Engineer: How does a nanobody grip a mostly helical site where exposed hydrophobic side chains sit among charged and polar ones? It has to cover the greasy parts without stranding their neighbours away from water or a hydrogen-bond partner. The target is an amino acid permease from Actinomycetes, possibly just one domain of it.

Target sequence: MIAVPLLVAAFETVHGAYARIGERLGLGRIPEPPHRERSLVIVPVSNLSRLTVEALNAAASLGDEVRAVTVCHPDAEDRAHTHALARDWAQWDPGVPLVQLTSERRSLGRPIAEYVGETAAAEPGTRVTVLIPEVEPDRLWQRLLQNQRGAVVAHAVRRDTDAVICRLRFRIF

Starting nanobody: QLQLVESGGGLVQAGGSMRLSCAASRNIEDDLVGWHRQAPGKQRELVAKILYSMAQYADSVKGRFTISRDNTKNTVYLQMNSLKVEDTAVYYCAATDLSESKTYWGQGTQVTVSS

In silico complex, binder last:
Amino acid sequence: MIAVPLLVAAFETVHGAYARIGERLGLGRIPEPPHRERSLVIVPVSNLSRLTVEALNAAASLGDEVRAVTVCHPDAEDRAHTHALARDWAQWDPGVPLVQLTSERRSLGRPIAEYVGETAAAEPGTRVTVLIPEVEPDRLWQRLLQNQRGAVVAHAVRRDTDAVICRLRFRIF
Amino acid sequence: QLQLVESGGGLVQAGGSMRLSCAASRNIEDDLVGWHRQAPGKQRELVAKILYSMAQYADSVKGRFTISRDNTKNTVYLQMNSLKVEDTAVYYCAATDLSESKTYWGQGTQVTVSS
């Protein structure tokens, strides 16, 4: 007698949880047609490489405006690296601005997530997408470290903003 | 220490096509490579540039000119289609070694477009 009501209650609880998920997703309804928004694609970069160029090409195809962002940590080597990157970027002059983000801590994800959040708030009506380039896996473990840095940025942006995250994999080797 | 030698220039009728070549003395696949031109009495202007897979063009040539490279031959090309008389100039190849911030220039090749 008691076992049957308990089983029914358990099933109804699980069913209710799935029904609530379906309602939040809008399942069973015909959605409104897609509409266009102005689109800004933010691309994190650390150097001027083939991966960077491929990421910018993809970003330019995906959005109306592209911005590259780089994080500068407070130590002398990182400042020198960022200065060299900015100099090379100016010589290249790709028509994409390079925004330098400073961080008092050695954090890659937080400065980018803060910039993304501030940008989205300042530009209502603009869909902000963060494009995170990834390298196709191969035998070189060092290339997988690049994908790990991208994962850190993706985590911070997802946690702290409503921006769309686009993780794209490139075959560059 | 980087030498650039342009070739392929000459005389062509308006509406015609021509391909310029720039042969480098070393591998330039990581360099910012460009074509510039200087018409008589005018300043040298950028025509096209390429870094890896990204090419950019001056507005006056967009859609008519194509920059490309063959890294196995250390050579960069400029394919010029639908040529106009105003395209008449000396065309120069330039390569910038970004790590040293140094630009190397070729000697130039004359392109003359007759009407």

Analyst: The structures and binding effects here are all computed, not measured. Numbering runs sequentially along each chain, without an antibody scheme. In the starting model, the binder's CDR2 lies across target L48, V53, L56 and W92 and forms hydrogen bonds around them. CDR1 makes salt bridges to target R50, and CDR3 reaches target R87. Each variant is compared with the baseline, the best design so far.

Engineer: What does S101Y do in CDR3?

Analyst: It is predicted to weaken binding greatly. The serine hydrogen-bonds to target R87, while the tyrosine variant has no reliable pose. The ring may be too bulky for this polar edge.

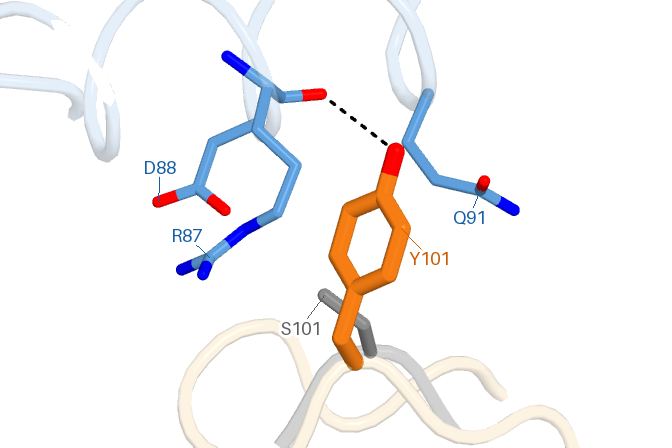
S101Y beside target R87, D88 and Q91, with the old side chain gray, the new one orange and target residues blue. Here and below, any dashes link polar atoms that lie close in one sampled model; the text counts only contacts that most of the models share.

Engineer: And T96A, in the same loop?

Analyst: Predicted affinity is lower. The threonine only grazes target Q91, yet with alanine the complex becomes uncertain. So faint a contact explains little, though the branched side chain might help shape the loop.

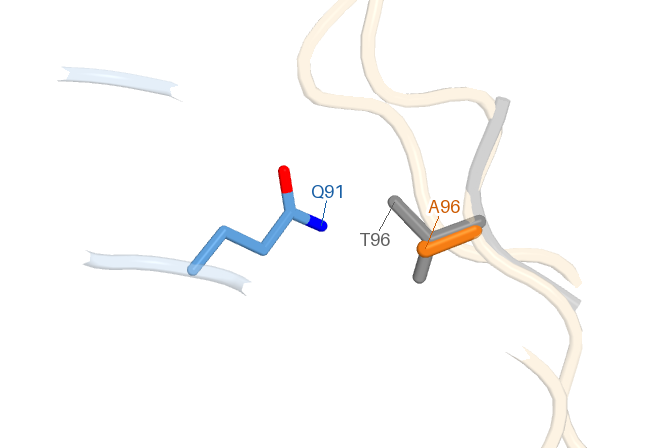
T96A with target Q91.

Engineer: How does E100L fare, also in CDR3?

Analyst: It is predicted to be harmful. The glutamate has no lasting contact with the target, and the leucine variant cannot be placed with confidence. The contacts leave this loss unexplained.

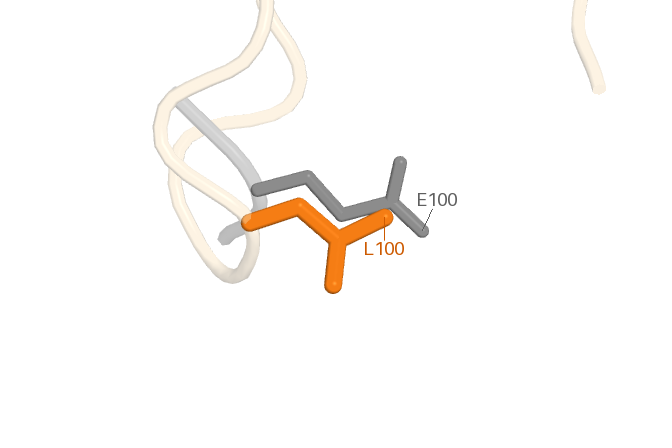
E100L, with no target residue close enough to draw.

Engineer: What about S53L in CDR2?

Analyst: That is expected to reduce affinity sharply. The serine hydrogen-bonds to target E54 and N57, and no dependable pose emerges with leucine. A leucine side chain cannot make those bonds and probably crowds the polar partners too.

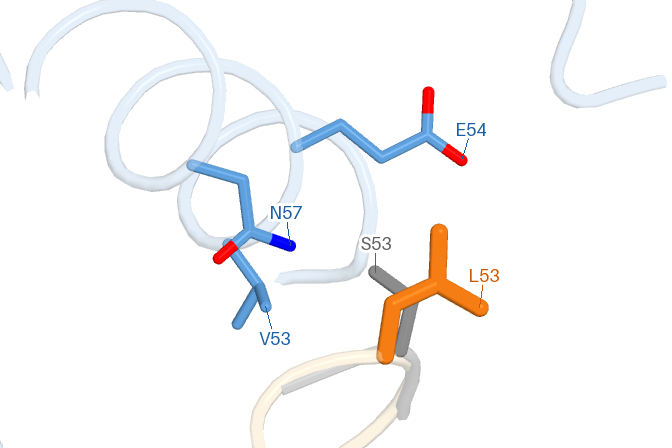
S53L with target V53, E54 and N57.

Engineer: Next door, what happens with Y52D?

Analyst: Predicted affinity is much lower. The tyrosine rests against target S49, R50 and V53, whereas the aspartate variant has no settled placement. An acid near an arginine can look attractive, but it apparently cannot replace the ring's broad surface.

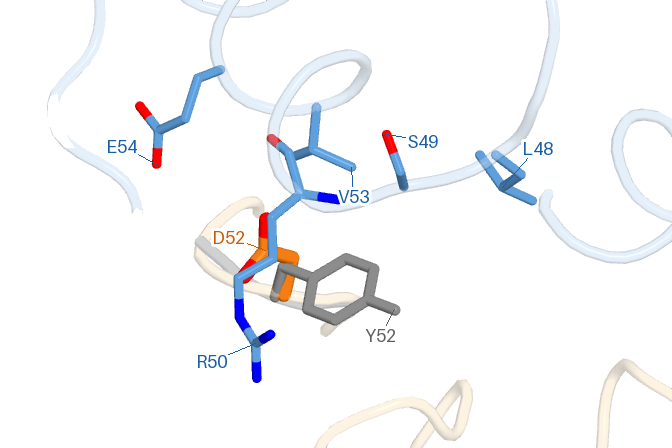
Y52D laid onto the earlier design's pose, with target L48, S49, R50, V53 and E54.

Engineer: And a small, neutral residue there, Y52A?

Analyst: This is also predicted to be very harmful, and the pose is again uncertain. A methyl group can hardly span target S49, R50 and V53 as tyrosine does. Since alanine adds no charge, losing the tyrosine itself looks like the shared problem.

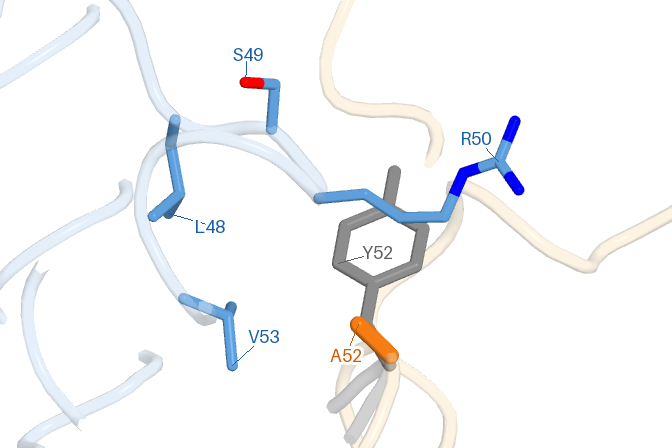
Y52A with target L48, S49, R50 and V53.

Engineer: What does M54F do, further along CDR2?

Analyst: It is predicted to strengthen binding, and this variant becomes the baseline. Methionine lies against target L56, N57 and W92; phenylalanine keeps W92 and shifts to P94. A rigid aromatic face plausibly suits the tryptophan and proline rings better than a flexible chain does. Binder L98 also gains contact with target Q91, which may contribute.

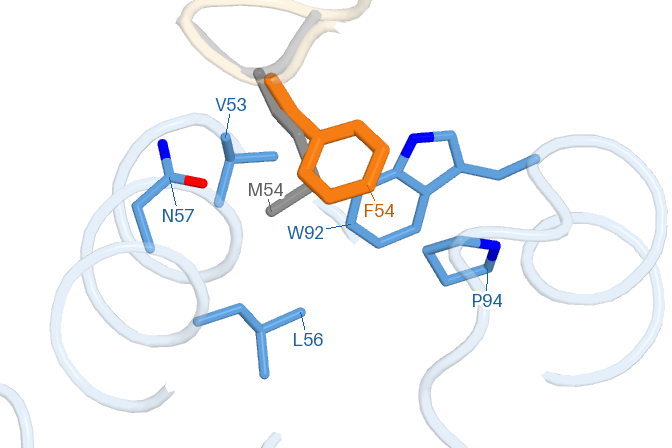
M54F among target V53, L56, N57, W92 and P94.

Engineer: From there, how does F54V compare?

Analyst: It is expected to reduce affinity severely, so F54 stays. The ring's contacts with target W92 and P94 give way to an unreliable pose. Valine is hydrophobic too, but probably lacks the reach of either methionine or phenylalanine.

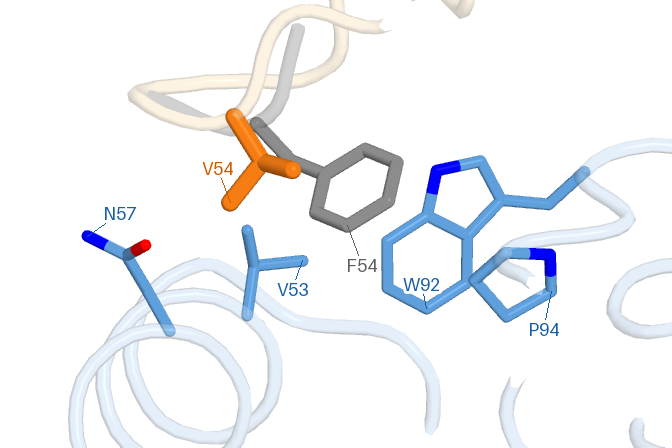
F54V with target V53, N57, W92 and P94.

Engineer: What about L51F in the same loop?

Analyst: Predicted affinity is higher, and L51F joins M54F in the baseline. Leucine and phenylalanine both nestle against target L48, V53 and W92. With the partners unchanged, the likely gain is that the larger ring covers this hydrophobic patch more fully.

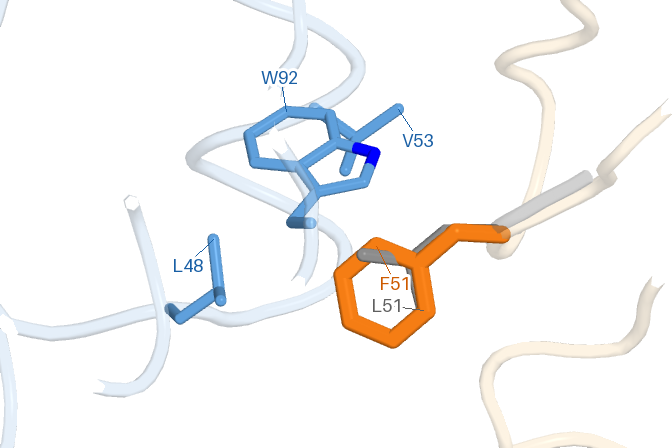
L51F with target L48, V53 and W92.

Engineer: And Q56Y, toward the end of CDR2?

Analyst: That substitution is predicted to weaken binding. In this baseline the glutamine just brushes target D93, P94 and G95, and tyrosine holds no consistent contact. A slender amide may suit that loop's backbone better, as its hydrogen bond to target P94 in the starting model suggests.

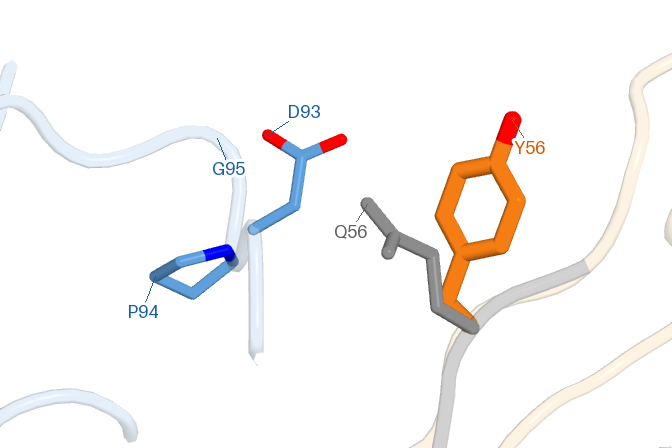
Q56Y with target D93, P94 and G95.

Engineer: Over in CDR1, what does E29W do?

Analyst: It is predicted to be very harmful. The glutamate lies against target R50 and forms a salt bridge with it. Tryptophan still touches the arginine but cannot pair with its charge, which is probably the cost. Binder Q56 regains its hydrogen bond to the backbone of target P94, without making up the difference.

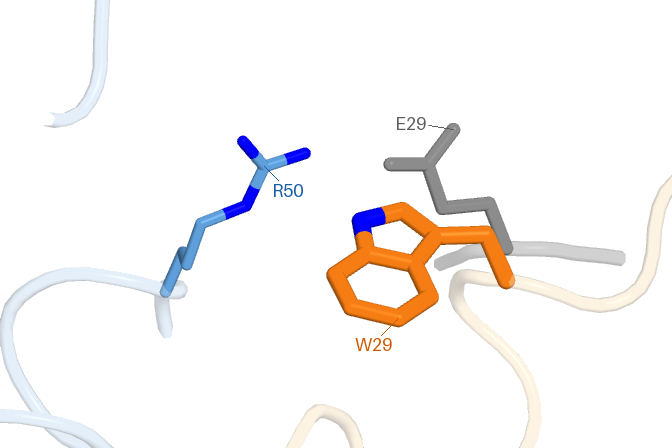
E29W with target R50.

Engineer: Back in CDR2, how does Y52K fare?

Analyst: Predicted affinity is far lower. Where tyrosine covers target S49, R50 and V53, lysine yields no trustworthy arrangement. It removes the ring and would also bring a positive charge close to that arginine.

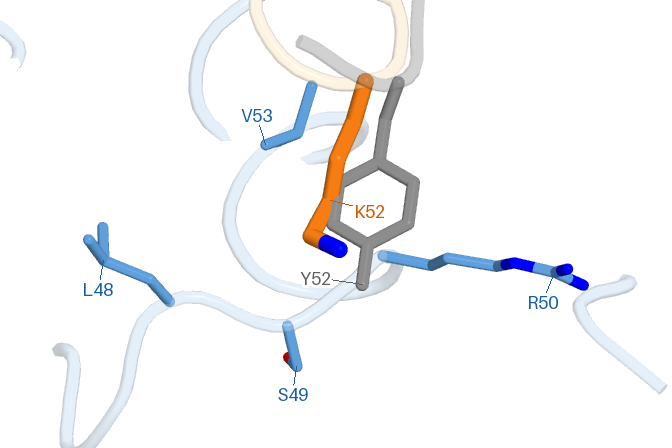
Y52K with target L48, S49, R50 and V53.

Engineer: And Y52R?

Analyst: It too is expected to reduce affinity greatly, with the pose left in doubt. Arginine's flat end group seems no substitute for tyrosine against target S49, R50 and V53. Acidic, small and basic replacements all fare badly, which points to a need for the tyrosine's shape, although none separates the ring's role from the hydroxyl's.

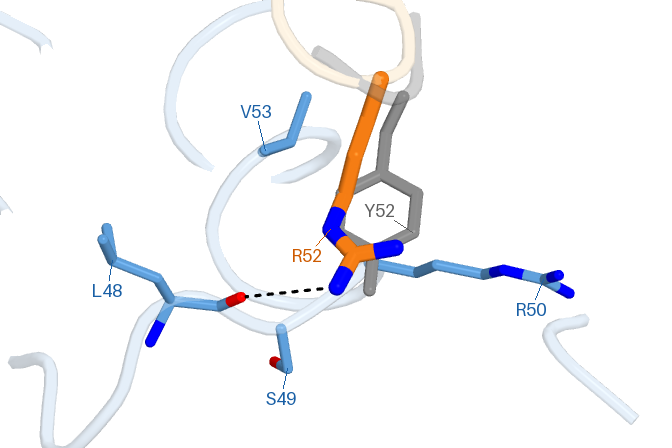
Y52R with target L48, S49, R50 and V53.

Engineer: What happens with S53G?

Analyst: It is predicted to weaken binding markedly. Serine's hydrogen bonds to target E54 and N57 are lost, and glycine reaches only N57, through its own backbone. A new contact between binder T96 and target Q91 does not compensate. Because both a larger and a smaller residue do poorly, the missing hydroxyl is the simplest explanation.

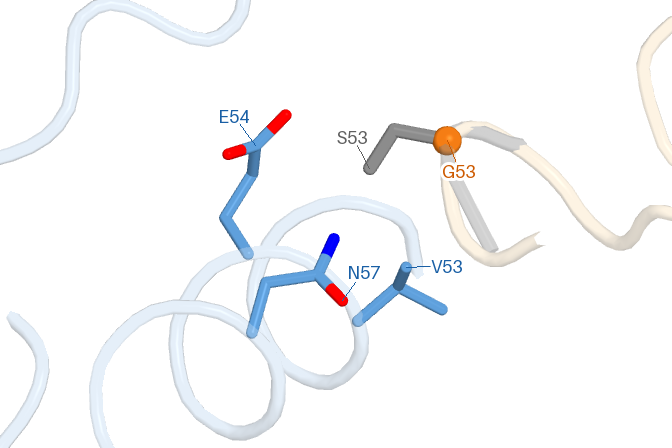
S53G with target V53, E54 and N57.

Engineer: In CDR3, what about L98K?

Analyst: That is expected to reduce affinity. Leucine leans on target Q91, while lysine only skims L48 and D88, with no salt bridge to the aspartate. Binder S101 gains contact with target R87, but losing the leucine's fit appears to matter more.

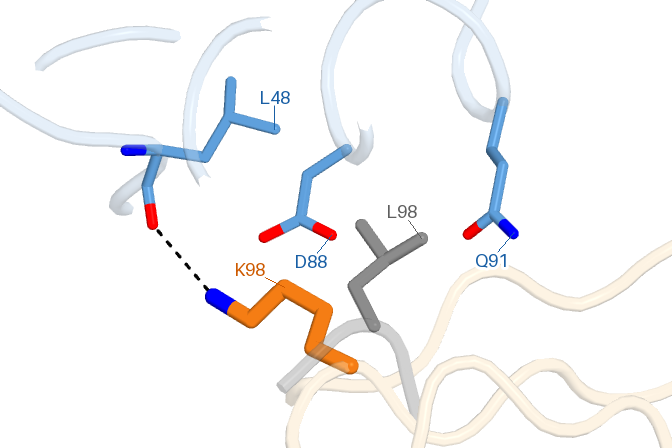
L98K with target L48, D88 and Q91.

Engineer: How does T96H compare?

Analyst: Predicted affinity is about the same, so the baseline keeps T96. Threonine scarcely reaches target Q91, whereas histidine rests on it and hydrogen-bonds to target D88. Binder L32 also meets Q91 and binder S101 bonds to D88, while binder L98 leaves Q91 for target L48. The gains may be offset by that rearrangement or by the cost of taking polar groups out of water.

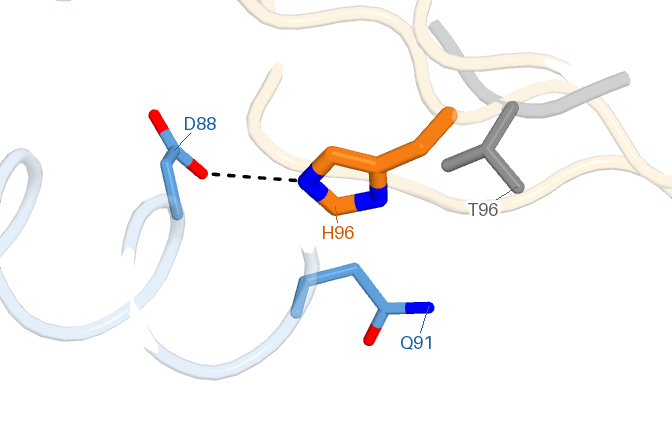
T96H with target D88 and Q91.

Engineer: What does S99P do in that loop?

Analyst: It is expected to enhance affinity and is carried into the baseline. The serine has no persistent target contact, but the proline's backbone hydrogen-bonds to target R87. Proline restricts the backbone, so it may hold the loop with its carbonyl facing the arginine. CDR2 also gains contacts: the S53 backbone bonds to target N57, F54 meets target L56, and Q56 bonds to the backbone of target P94.

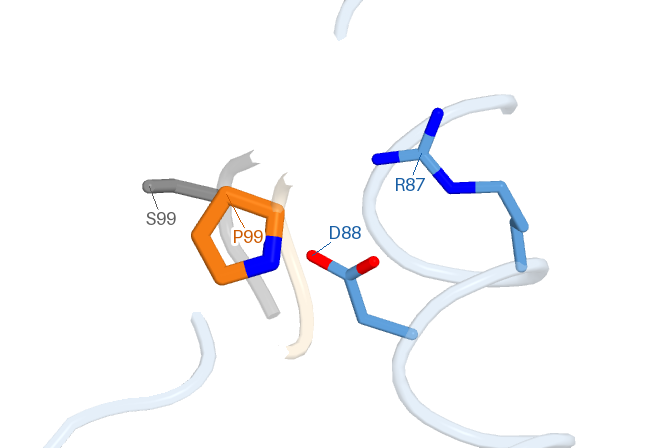
S99P with target R87 and D88.

Engineer: And the charge reversal K102E, also in CDR3?

Analyst: It is predicted to be harmless but no help, so K102 stays. Neither side chain engages the target steadily. The backbone hydrogen bond from binder S53 to target N57 drops out, with little apparent effect.

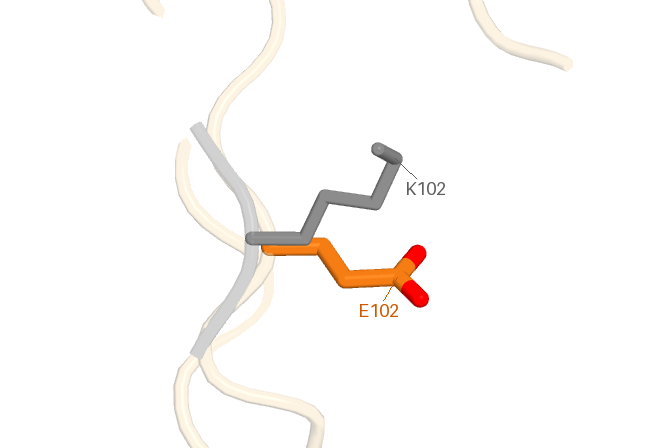
K102E, with no target residue close enough to draw.

Engineer: Which design comes out best overall?

Analyst: The one carrying L51F+M54F+S99P. Its predicted affinity is much higher than the starting nanobody's, and its interface is modelled with confidence.

Final nanobody: QLQLVESGGGLVQAGGSMRLSCAASRNIEDDLVGWHRQAPGKQRELVAKIFYSFAQYADSVKGRFTISRDNTKNTVYLQMNSLKVEDTAVYYCAATDLPESKTYWGQGTQVTVSS

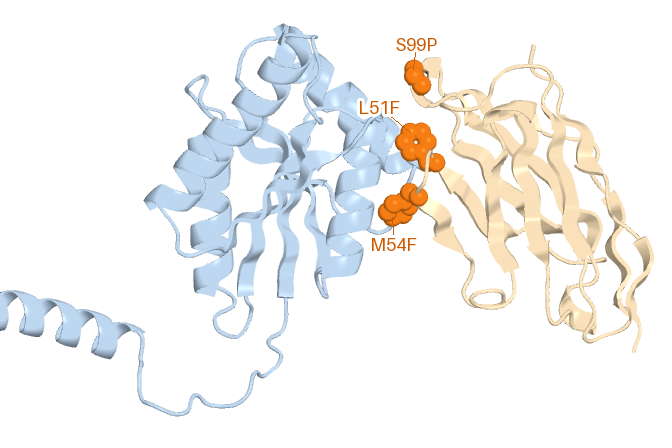
The whole final complex, with the target pale blue, the binder pale orange and the side chains from L51F+M54F+S99P as orange spheres.

Engineer: So what does this target want from a binder?

Analyst: The predictions favor an aromatic CDR2 over the hydrophobic patch. Binder F51 covers target L48, V53 and W92; binder Y52 lies along target S49, R50 and V53; and binder F54 meets target L56, W92 and P94.

Around that core they favor matched polar groups: an acid at binder position 29 for target R50, and a small hydroxyl at 53 for target E54 and N57. Binder K49 and Q56 hydrogen-bond to the target backbone from W92 to P94, and binder L32 touches W92, though no variant tests K49 or L32. In CDR3, they favor leucine at 98 against target D88 and Q91, proline at 99 with its backbone toward target R87, and serine at 101, which bonds to Q91 in the final model.

They disfavor small or charged replacements for binder Y52, a short side chain at 54, removal of the hydroxyl at 53, and large aromatics at the polar positions 29, 56 and 101. T96A, L98K and E100L are predicted to be harmful too, so even CDR3 positions with little contact deserve care. Aromatic rings are predicted to be helpful where they enlarge an existing hydrophobic contact and leave the surrounding polar partners in place.